The target is a bacterial single-stranded DNA-binding protein, which coats and protects exposed DNA strands. The site of interest centres on several strands and their connecting loops, with a helix alongside.

Target sequence: MQKGSVNKVVLIGHLGGNPESRFTPSGAAVANFTLATNESWKDSNGEIQDKTEWHRCVMFGKSAELAGDLLKKGQLIYTEGKLQTRNWEDNNGVKRYTTEVVCEQFTMLGRKMESNNSPSQPMNQQNAGPSTEEIDDDLPF

Starting antibody Fv: VH: QVQLVQSGAEVKKPGSSVKVSCKASGGFSSDVGVSWVRQAPGQGLEWMGGIGIYSKRTNYAQKFQGRVTITADESSAYMELSSLRSEDTAVYYCATEDGKMFTNSLAYWGQGTLVTVSS VL: DIQMTQSPSTLSASVGDRVTITCRASQNIDDELAWYQQKPGKAPNLLIYKASNLHTGVPSRFSGSGSGTEFTLTISSLQPDDLATYYCQQGYDLYTFGQGTKVEVK

The predicted pose of the binder on its target:
Amino acid sequence: MQKGSVNKVVLIGHLGGNPESRFTPSGAAVANFTLATNESWKDSNGEIQDKTEWHRCVMFGKSAELAGDLLKKGQLIYTEGKLQTRNWEDNNGVKRYTTEVVCEQFTMLGRKMESNNSPSQPMNQQNAGPSTEEIDDDLPF
Amino acid sequence: QVQLVQSGAEVKKPGSSVKVSCKASGGFSSDVGVSWVRQAPGQGLEWMGGIGIYSKRTNYAQKFQGRVTITADESSAYMELSSLRSEDTAVYYCATEDGKMFTNSLAYWGQGTLVTVSS
Amino acid sequence: DIQMTQSPSTLSASVGDRVTITCRASQNIDDELAWYQQKPGKAPNLLIYKASNLHTGVPSRFSGSGSGTEFTLTISSLQPDDLATYYCQQGYDLYTFGQGTKVEVK
């Protein structure tokens, strides 16, 4: 019986660090990482304000192995999945809750500005500094 | 919920090998691993090892290292135990994690396969 | 190898009693502990995962607590259907089961 509810998360964001990869005792792959999503606006004084939301993400199996192999800190991805919350008990016996995004798939996105640490890069930017290539990474959301 | 169906009971001589199969209705999720757990008559549960369905990575309990081989494909998993002894008489279970969340626990179990080792 | 020690080995209780079973790990396992119920001739059933999370379909009279090296399974009001053997299992480094606790009618 369908309950008429939806648990769906869609994110486009940058990895906060390289995925942490491991295997379950049975041998299934697991990958954990964080994604940053950013919001900017002008306040009433005309000043630019920024807010970053950090999302705890987990992947299993094939997707987890791919994430571990392909994703690095700063990589922009699309991912979709669902929210899951688990409880745990801290050292003081206090019940705590952790909500994660269980990612079912991801797609690597976009053209990022090439690092000046990558002299073998095929593209035209070799040195640090703001450039127009980051404009291609700025999505309207 | 996945349904796991195991092969039937077996009677074996000491020194021989046994291979128990475990079939998942509709196939295994690539997100899970399959573990094998045994239980001797009147005794507790004993984890033997497991295999990741996609990764094919195996882990074995130290006690069984060298005697157990676990294999799998998308629909079935197999556990082979060699050099059988009378103390290997047990019910052998296959079990999987829940592929929808990371729990490090065995959510779904087969019905068990009795293996009797006697001369 | 992480050792899991349950106590008591056998427990006698009456219907309606509060039952507590403990499980001690030989080293810190964070919250990587599960509890299983097994009735004679049947496969084990998962009750609790990650120390305190009820598995789907498990009655709310079951609860788990603990972290680190000491964990408890509590049945708030024992029912006839709860007469079984209970196992803890760590998942921190491979899998290891406790030796089991048989719950019997007094």
């Amino acid at each position: 019986m369908q309950k008429g509810s939806v648990n769906k998360v869609v994110l486009i964001g940058h990895l906060g660090g390289n995925p942490e990869s491991r295997f379950t005792p049975s041998g299934a792959a697991v990958a954990n990482f964080t994604l940053a999503t950013n919001e900017s606006w002008k306040d009433s004084n005309g000043e630019i304000q920024d807010k970053t939301e950090w999302h705890r993400c987990v992947m299993f199996g094939k997707s987890a192995e791919l994430a571990g192999d392909l994703l690095k800190k700063g990589q922009l991805i699309y991912t979709e999945g669902k929210l899951q919350t688990r409880n745990w008990e801290d050292n003081n016996g206090v019940k705590r809750y952790t909500t994660e995004v269980v990612c079912e798939q991801f797609t690597m996105l976009g053209r990022k500005m090439e690092s000046n640490n990558s002299p073998s890069q095929p593209m035209n930017q070799q040195n640090a500094g703001p450039s127009t290539e980051e404009i291609d990474d700025d999505l309207p959301f | 919920q996945v349904q796991l169906v195991q092969s039937g009971a077996e009677v074996k001589k000491p020194g021989s090998s046994v291979k128990v199969s475990c079939k998942a209705s509709g196939g295994f999720s690539s997100d899970v691993g399959v573990s094998w757990v045994r239980q001797a008559p009147g005794q507790g549960l004993e984890w033997m090892g497991g295999i990741g369905i996609y990764s094919k990575r195996t882990n074995y309990a130290q006690k069984f290292q060298g005697r157990v081989t676990i294999t799998a494909d998308e629909s079935s998993a197999y556990m082979e135990l060699s050099s059988l002894r009378s103390e290997d008489t047990a019910v052998y279970y296959c079990a999987t994690e829940d592929g929808k969340m990371f729990t490090n626990s065995l959510a779904y179990w087969g019905q068990g396969t009795l293996v009797t080792v006697s001369s | 190898d992480i050792q899991m020690t349950q106590s008591p080995s056998t427990l006698s209780a009456s219907v309606g009693d509060r039952v507590t079973i403990t499980c001690r790990a030989s080293q810190n396992i964070d919250d990587e502990l599960a509890w299983y119920q097994q009735k004679p001739g049947k496969a084990p059933n998962l009750l609790i995962y990650k120390a305190s999370n009820l598995h789907t379909g498990v009655p709310s009279r079951f609860s788990g607590s603990g972290s680190g090296t000491e964990f408890t399974l509590t049945i708030s009001s024992l029912q006839p259907d709860d007469l079984a053997t209970y196992y803890c299992q760590q998942g921190y480094d491979l899998y290891t089961f406790g030796q089991g606790t048989k719950v019997e009618v007094k």

Numbering runs sequentially along each chain; antibody residues are marked heavy or light, and all others belong to the target. Every structure here is predicted, and every binding outcome is computed from those structures rather than measured.

Problem: Heavy Ile51 makes a backbone-to-backbone hydrogen bond with target Ser26. What does heavy I51S do?

Solution: It is predicted to be tolerated, with no gain, so the starting design stays. Serine keeps the bond, which needs no particular side chain, and heavy Trp47 now contacts Pro25.

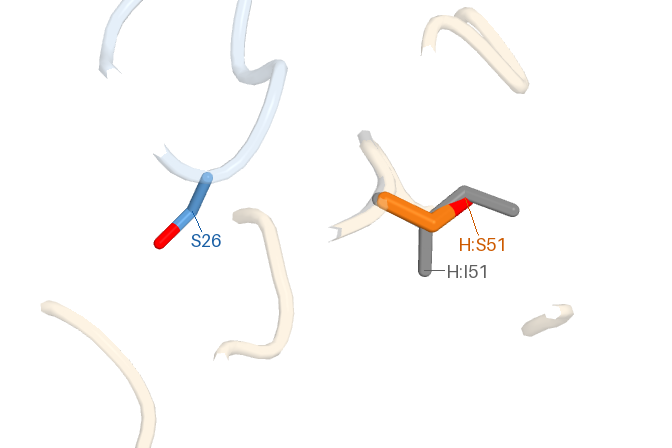
Heavy I51S beside Ser26, with the old side chain gray, the new one orange and the target blue. Each close-up shows one of several predicted models, with close polar atoms joined by dashes; the text goes by what most predictions agree on, which may be fewer bonds.

Problem: Heavy Met101 rests against Gln84, heavy Asn104 grazes Thr24 and Pro25, and light Leu94 brushes Pro25. How does heavy M101K + heavy N104F + light L94A fare?

Solution: This variant is more likely to bind, by the model, and becomes the best design so far. Heavy Phe104 lies against Arg22, Thr24, Pro25 and Val30, displacing heavy Phe102 from Arg22, and light Glu32 gains a salt bridge to that arginine. The other edited positions keep their contacts. The ring plausibly fills space that asparagine left open, though no edit is tested alone.

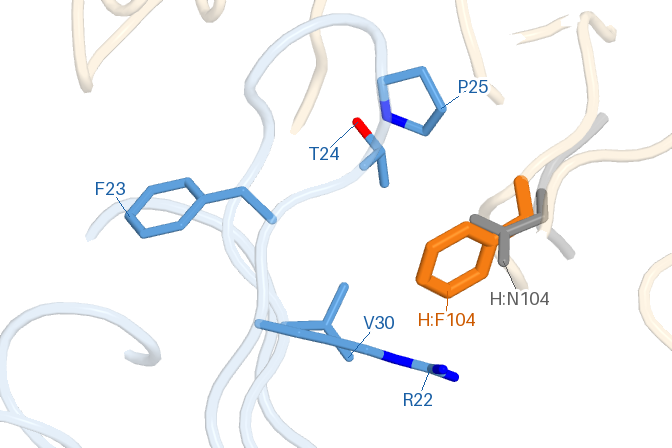
Heavy N104F with target Arg22, Phe23, Thr24, Pro25 and Val30.

Problem: Light Asn53 hydrogen-bonds to both the backbone and side chain of Asn87. What follows from light N53A?

Solution: The edit is predicted to be damaging and is dropped. Alanine hardly reaches Asn87, and the bonds from light Ser52 to Asn87 and light Gly66 to Glu89 also vanish. The amide seems to anchor a wider polar network.

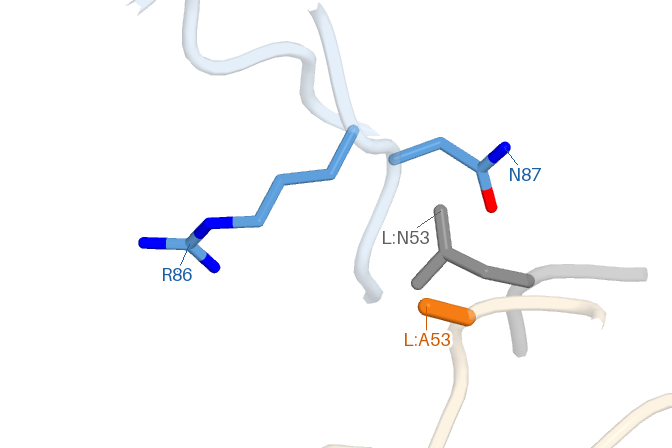
Light N53A with target Arg86 and Asn87.

Problem: Heavy Tyr54 leans on Lys62 and Glu65 in the target's helix. What about heavy Y54Q?

Solution: By the model, binding is less likely, so tyrosine stays. Glutamine holds Lys62 but loses Glu65, suggesting that a broad ring spans the pair better.

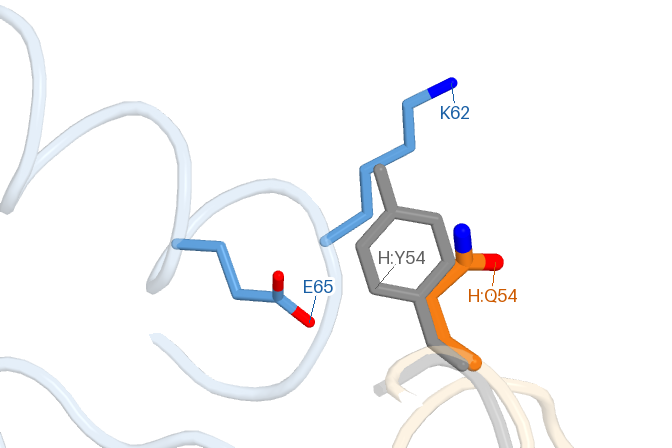
Heavy Y54Q with target Lys62 and Glu65.

Problem: Heavy Asp31 sits against Phe60 and Gly61. What happens with heavy D31I?

Solution: It is predicted to be damaging and is discarded. Isoleucine finds no stable contact, although heavy Val32 gains Ala28 and heavy Phe102 gains Val58. A branched, nonpolar side chain may fit this spot poorly.

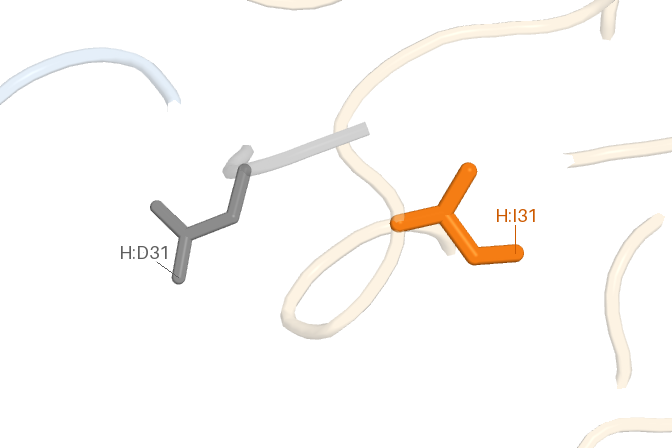
Heavy D31I, with the old binder laid onto the new pose and no target residue close enough to draw.

Problem: That same heavy Asp31 still touches Phe60 and Gly61. How does heavy D31N compare?

Solution: This edit is predicted to be advantageous and is carried forward. Asparagine touches the same residues, so contacts alone don't explain the gain. Perhaps the spot suits aspartate's shape but not the cost of partly burying its charge.

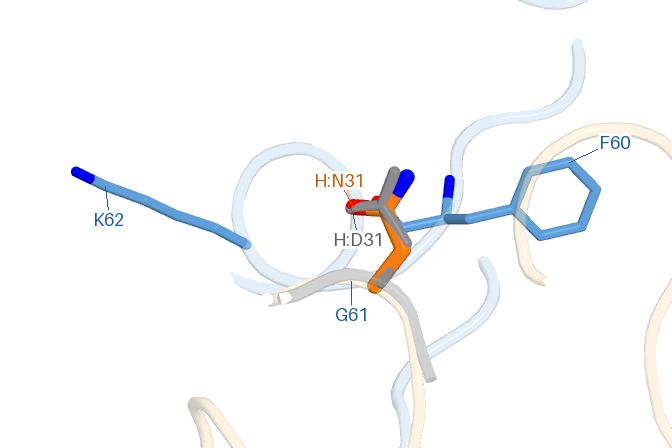
Heavy D31N with target Phe60, Gly61 and Lys62.

Problem: Heavy Lys100 skims Phe60, Lys82 and Val102, heavy Phe102 brushes Phe60, and the backbone of light Tyr92 hydrogen-bonds to Arg22. What comes of heavy K100Y + heavy F102Y + light Y92G?

Solution: The variant is about as likely to bind, by the model, and is not kept. Both new tyrosines make only glancing contact, while light Gly92 loses the Arg22 bond and grazes Pro25. These positions appear peripheral, though opposing effects could cancel.

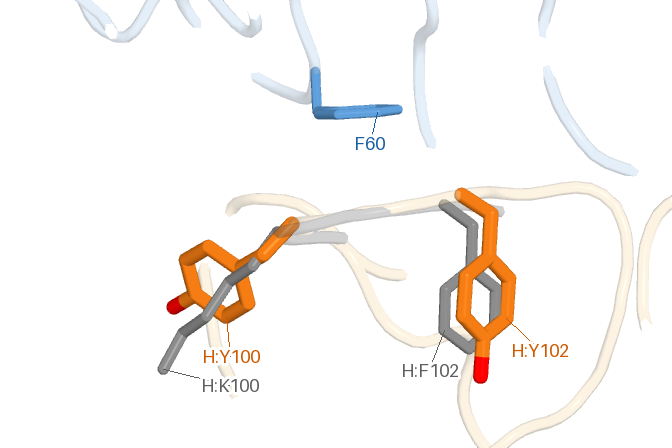
Heavy K100Y + heavy F102Y with target Phe60.

Problem: Light Asn53 retains its hydrogen bonds to Asn87. What does light N53T do?

Solution: Threonine is predicted to be damaging, so asparagine remains. The new residue only brushes Arg86 and Asn87, and light Ser52 loses a bond to Asn87 while gaining contact with Trp88. Polarity alone seems insufficient without the amide's reach and geometry.

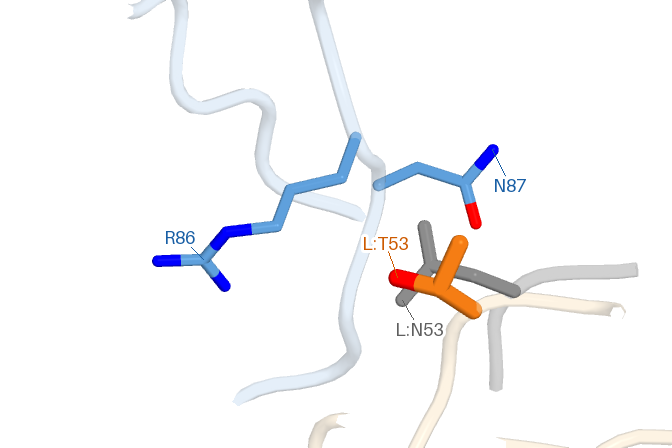
Light N53T with target Arg86 and Asn87.

Problem: Heavy Ile51 still pairs its backbone with Ser26. How does heavy I51S fare in the best design so far?

Solution: Again it is predicted to be tolerated, and again it is not adopted. The bond persists, suggesting that the backbone matters most here.

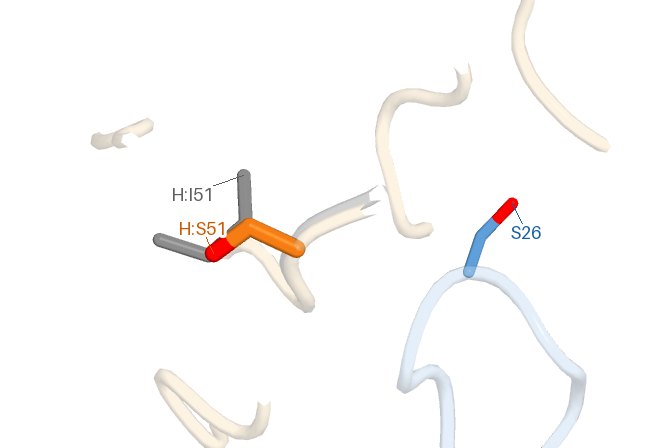
Heavy I51S with target Ser26.

Problem: Light Asp93 has no lasting contact with the target. What is the effect of light D93N?

Solution: By the model, binding is neither more nor less likely, and aspartate stays. Light Asp31 gains a salt bridge to Arg86, but the new asparagine remains unengaged, which probably explains the indifference.

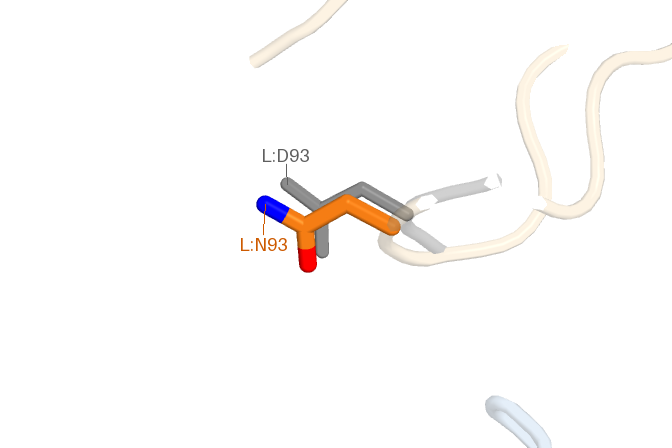
Light D93N, with no target residue near enough to draw.

Problem: Heavy Gly52 bonds backbone to backbone with Ser26, heavy Phe104 covers Arg22 through Pro25 plus Val30, and light Asp31 grazes Arg86 and Trp88. What about heavy G52R + heavy F104Y + light D31E?

Solution: The combination is predicted to be severely damaging and is rejected. The antibody can no longer be placed reliably, leaving no contacts to interpret. Arginine might crowd the Ser26 loop, or tyrosine's hydroxyl might disturb close packing, but no single edit can be blamed.

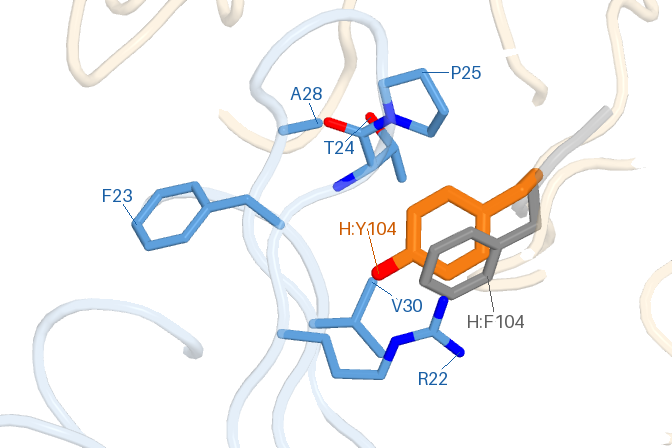
Heavy F104Y laid onto the earlier design's pose, with target Arg22 through Pro25, Ala28 and Val30.

Problem: Heavy Ile51 and light Tyr92 make backbone hydrogen bonds to Ser26 and Arg22 respectively, while light Asp31 skims Arg86 and Trp88. How does heavy I51T + light D31H + light Y92G turn out?

Solution: It is predicted to be advantageous and becomes the best design so far. Light His31 nestles against Trp88 and Pro140 and hydrogen-bonds to the backbone of Glu89. Heavy Thr51 keeps its bond, and light Gly92 trades the Arg22 bond for a faint touch on Pro25. Histidine, a ring that can also hydrogen-bond, is the likeliest contributor, although its effect is not isolated.

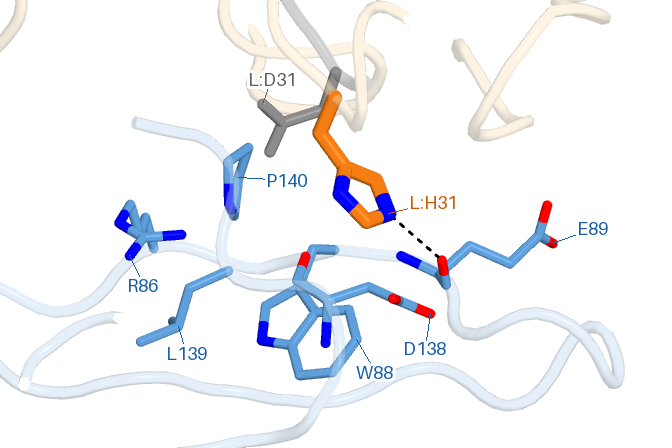
Light D31H with target Arg86, Trp88, Glu89 and Asp138 through Pro140.

Problem: Heavy Gly99 brushes Phe60, light Asp30 has no stable partner, and light His31 engages Trp88, Glu89 and Pro140. What follows from heavy G99Y + light D30E + light H31F?

Solution: This variant is less likely to bind, by the model, and is set aside. Light Phe31 keeps only Trp88, the other new side chains add no contacts, and heavy Thr103 loses Thr24 and Val30. Phenylalanine's lack of ring nitrogens for hydrogen bonding may contribute, as may the shifted heavy-chain contacts.

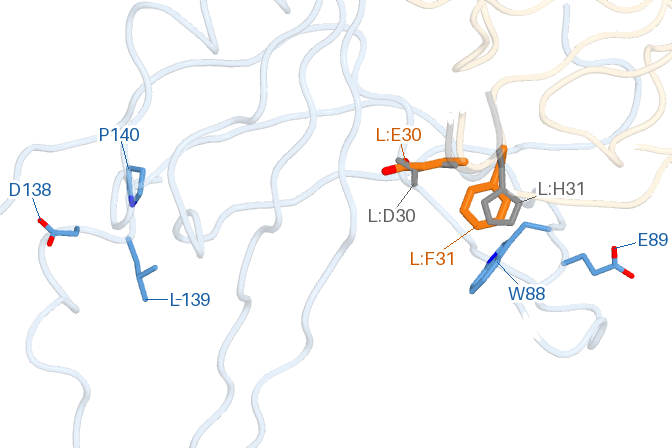
Light H31F + light D30E with target Trp88, Glu89 and Asp138 through Pro140.

Problem: Light Tyr95 lies against Pro25. What does light Y95E do?

Solution: By the model, binding becomes far less likely, so tyrosine stays. Glutamate still touches Pro25, but heavy Ser35 loses its bond to Ser26, and heavy Glu97 and heavy Thr103 stop packing against Thr24. Aromatic rings pair well with proline, and a charge here probably unsettles the grip on the whole loop.

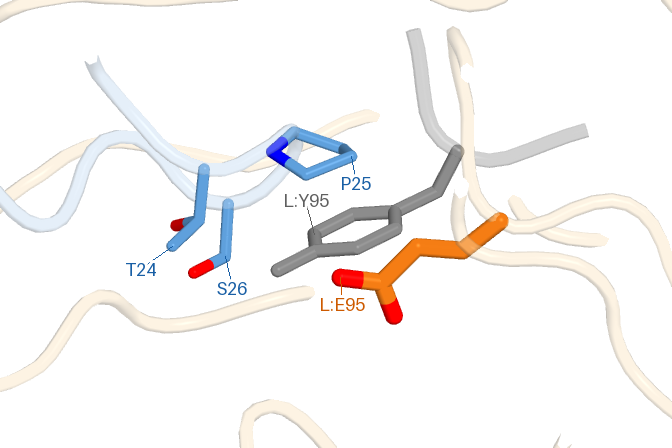
Light Y95E with target Thr24, Pro25 and Ser26.

Problem: Heavy Val34 only just reaches Ser26. How does heavy V34R fare?

Solution: It is predicted to be strongly damaging and is dropped. Arginine also just grazes Ser26, but heavy Asn31 loses Gly61, heavy Lys101 loses its backbone bond to Gln84, and light Lys50 approaches the like-charged Arg86. The long, charged side chain may distort the antibody's own loop packing.

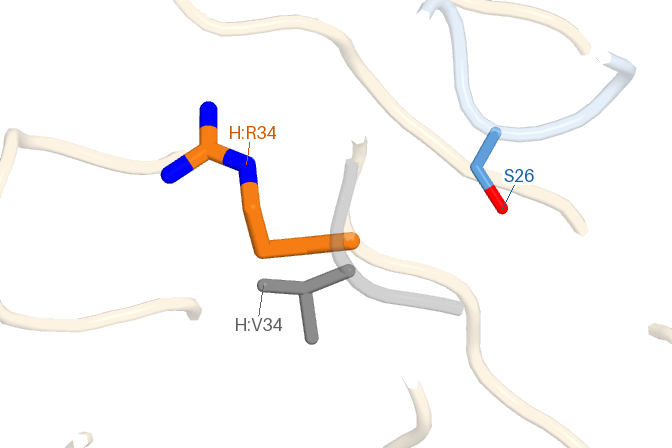
Heavy V34R with target Ser26.

Problem: Heavy Gly33 makes faint contact with Ser26 and Ala28. What happens with heavy G33V?

Solution: The variant is far less likely to bind, by the model, and glycine is retained. No trustworthy arrangement of the complex emerges. A reasonable guess is that valine takes up room the target loop needs.

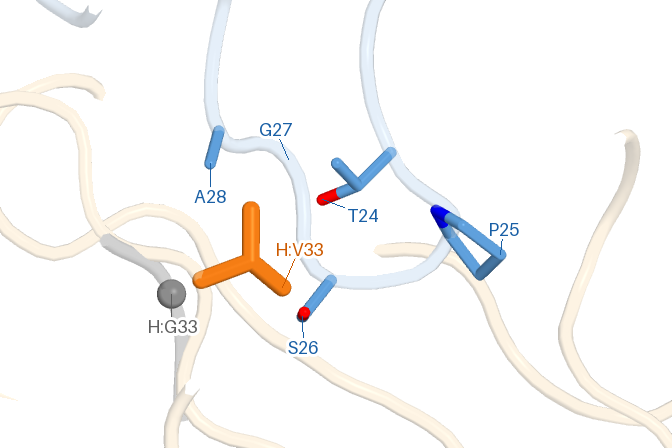
Heavy G33V laid onto the earlier design's pose, with target Thr24 through Ala28.

The best design overall carries heavy D31N + I51T + M101K + N104F and light D31H + Y92G + L94A. By the model it is far more likely to bind than the start, and its interface is predicted with confidence.

Final design: VH: QVQLVQSGAEVKKPGSSVKVSCKASGGFSSNVGVSWVRQAPGQGLEWMGGTGIYSKRTNYAQKFQGRVTITADESSAYMELSSLRSEDTAVYYCATEDGKKFTFSLAYWGQGTLVTVSS VL: DIQMTQSPSTLSASVGDRVTITCRASQNIDHELAWYQQKPGKAPNLLIYKASNLHTGVPSRFSGSGSGTEFTLTISSLQPDDLATYYCQQGGDAYTFGQGTKVEVK

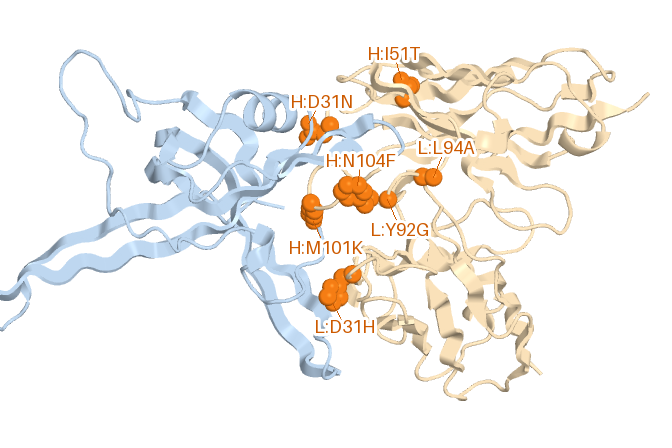
The whole final complex, with the target pale blue, the binder pale orange and side chains that differ from the start as orange spheres.

Above all, the predictions favor a close fit around target Thr24 through Gly27. Hydrogen bonds come from heavy Ser35, Ser55, Asn59 and Glu97 and the backbones of heavy positions 51 and 52. Aromatic rings at heavy 47, heavy 104 and light 95 surround Pro25. Near the helix, the preference is for a neutral amide at heavy 31 and tyrosine at heavy 54. Along target Arg86 through Glu89, it is for asparagine at light 53 and, less certainly, histidine at light 31.

The predictions argue against bulk at heavy 33 and possibly heavy 52, arginine at heavy 34, glutamate at light 95, and shorter substitutes for light Asn53. Sparse contact does not make a position free to change: light 93 tolerates a conservative edit, but the heavy residues lining the Ser26 loop appear to need to stay compact and keep their fit.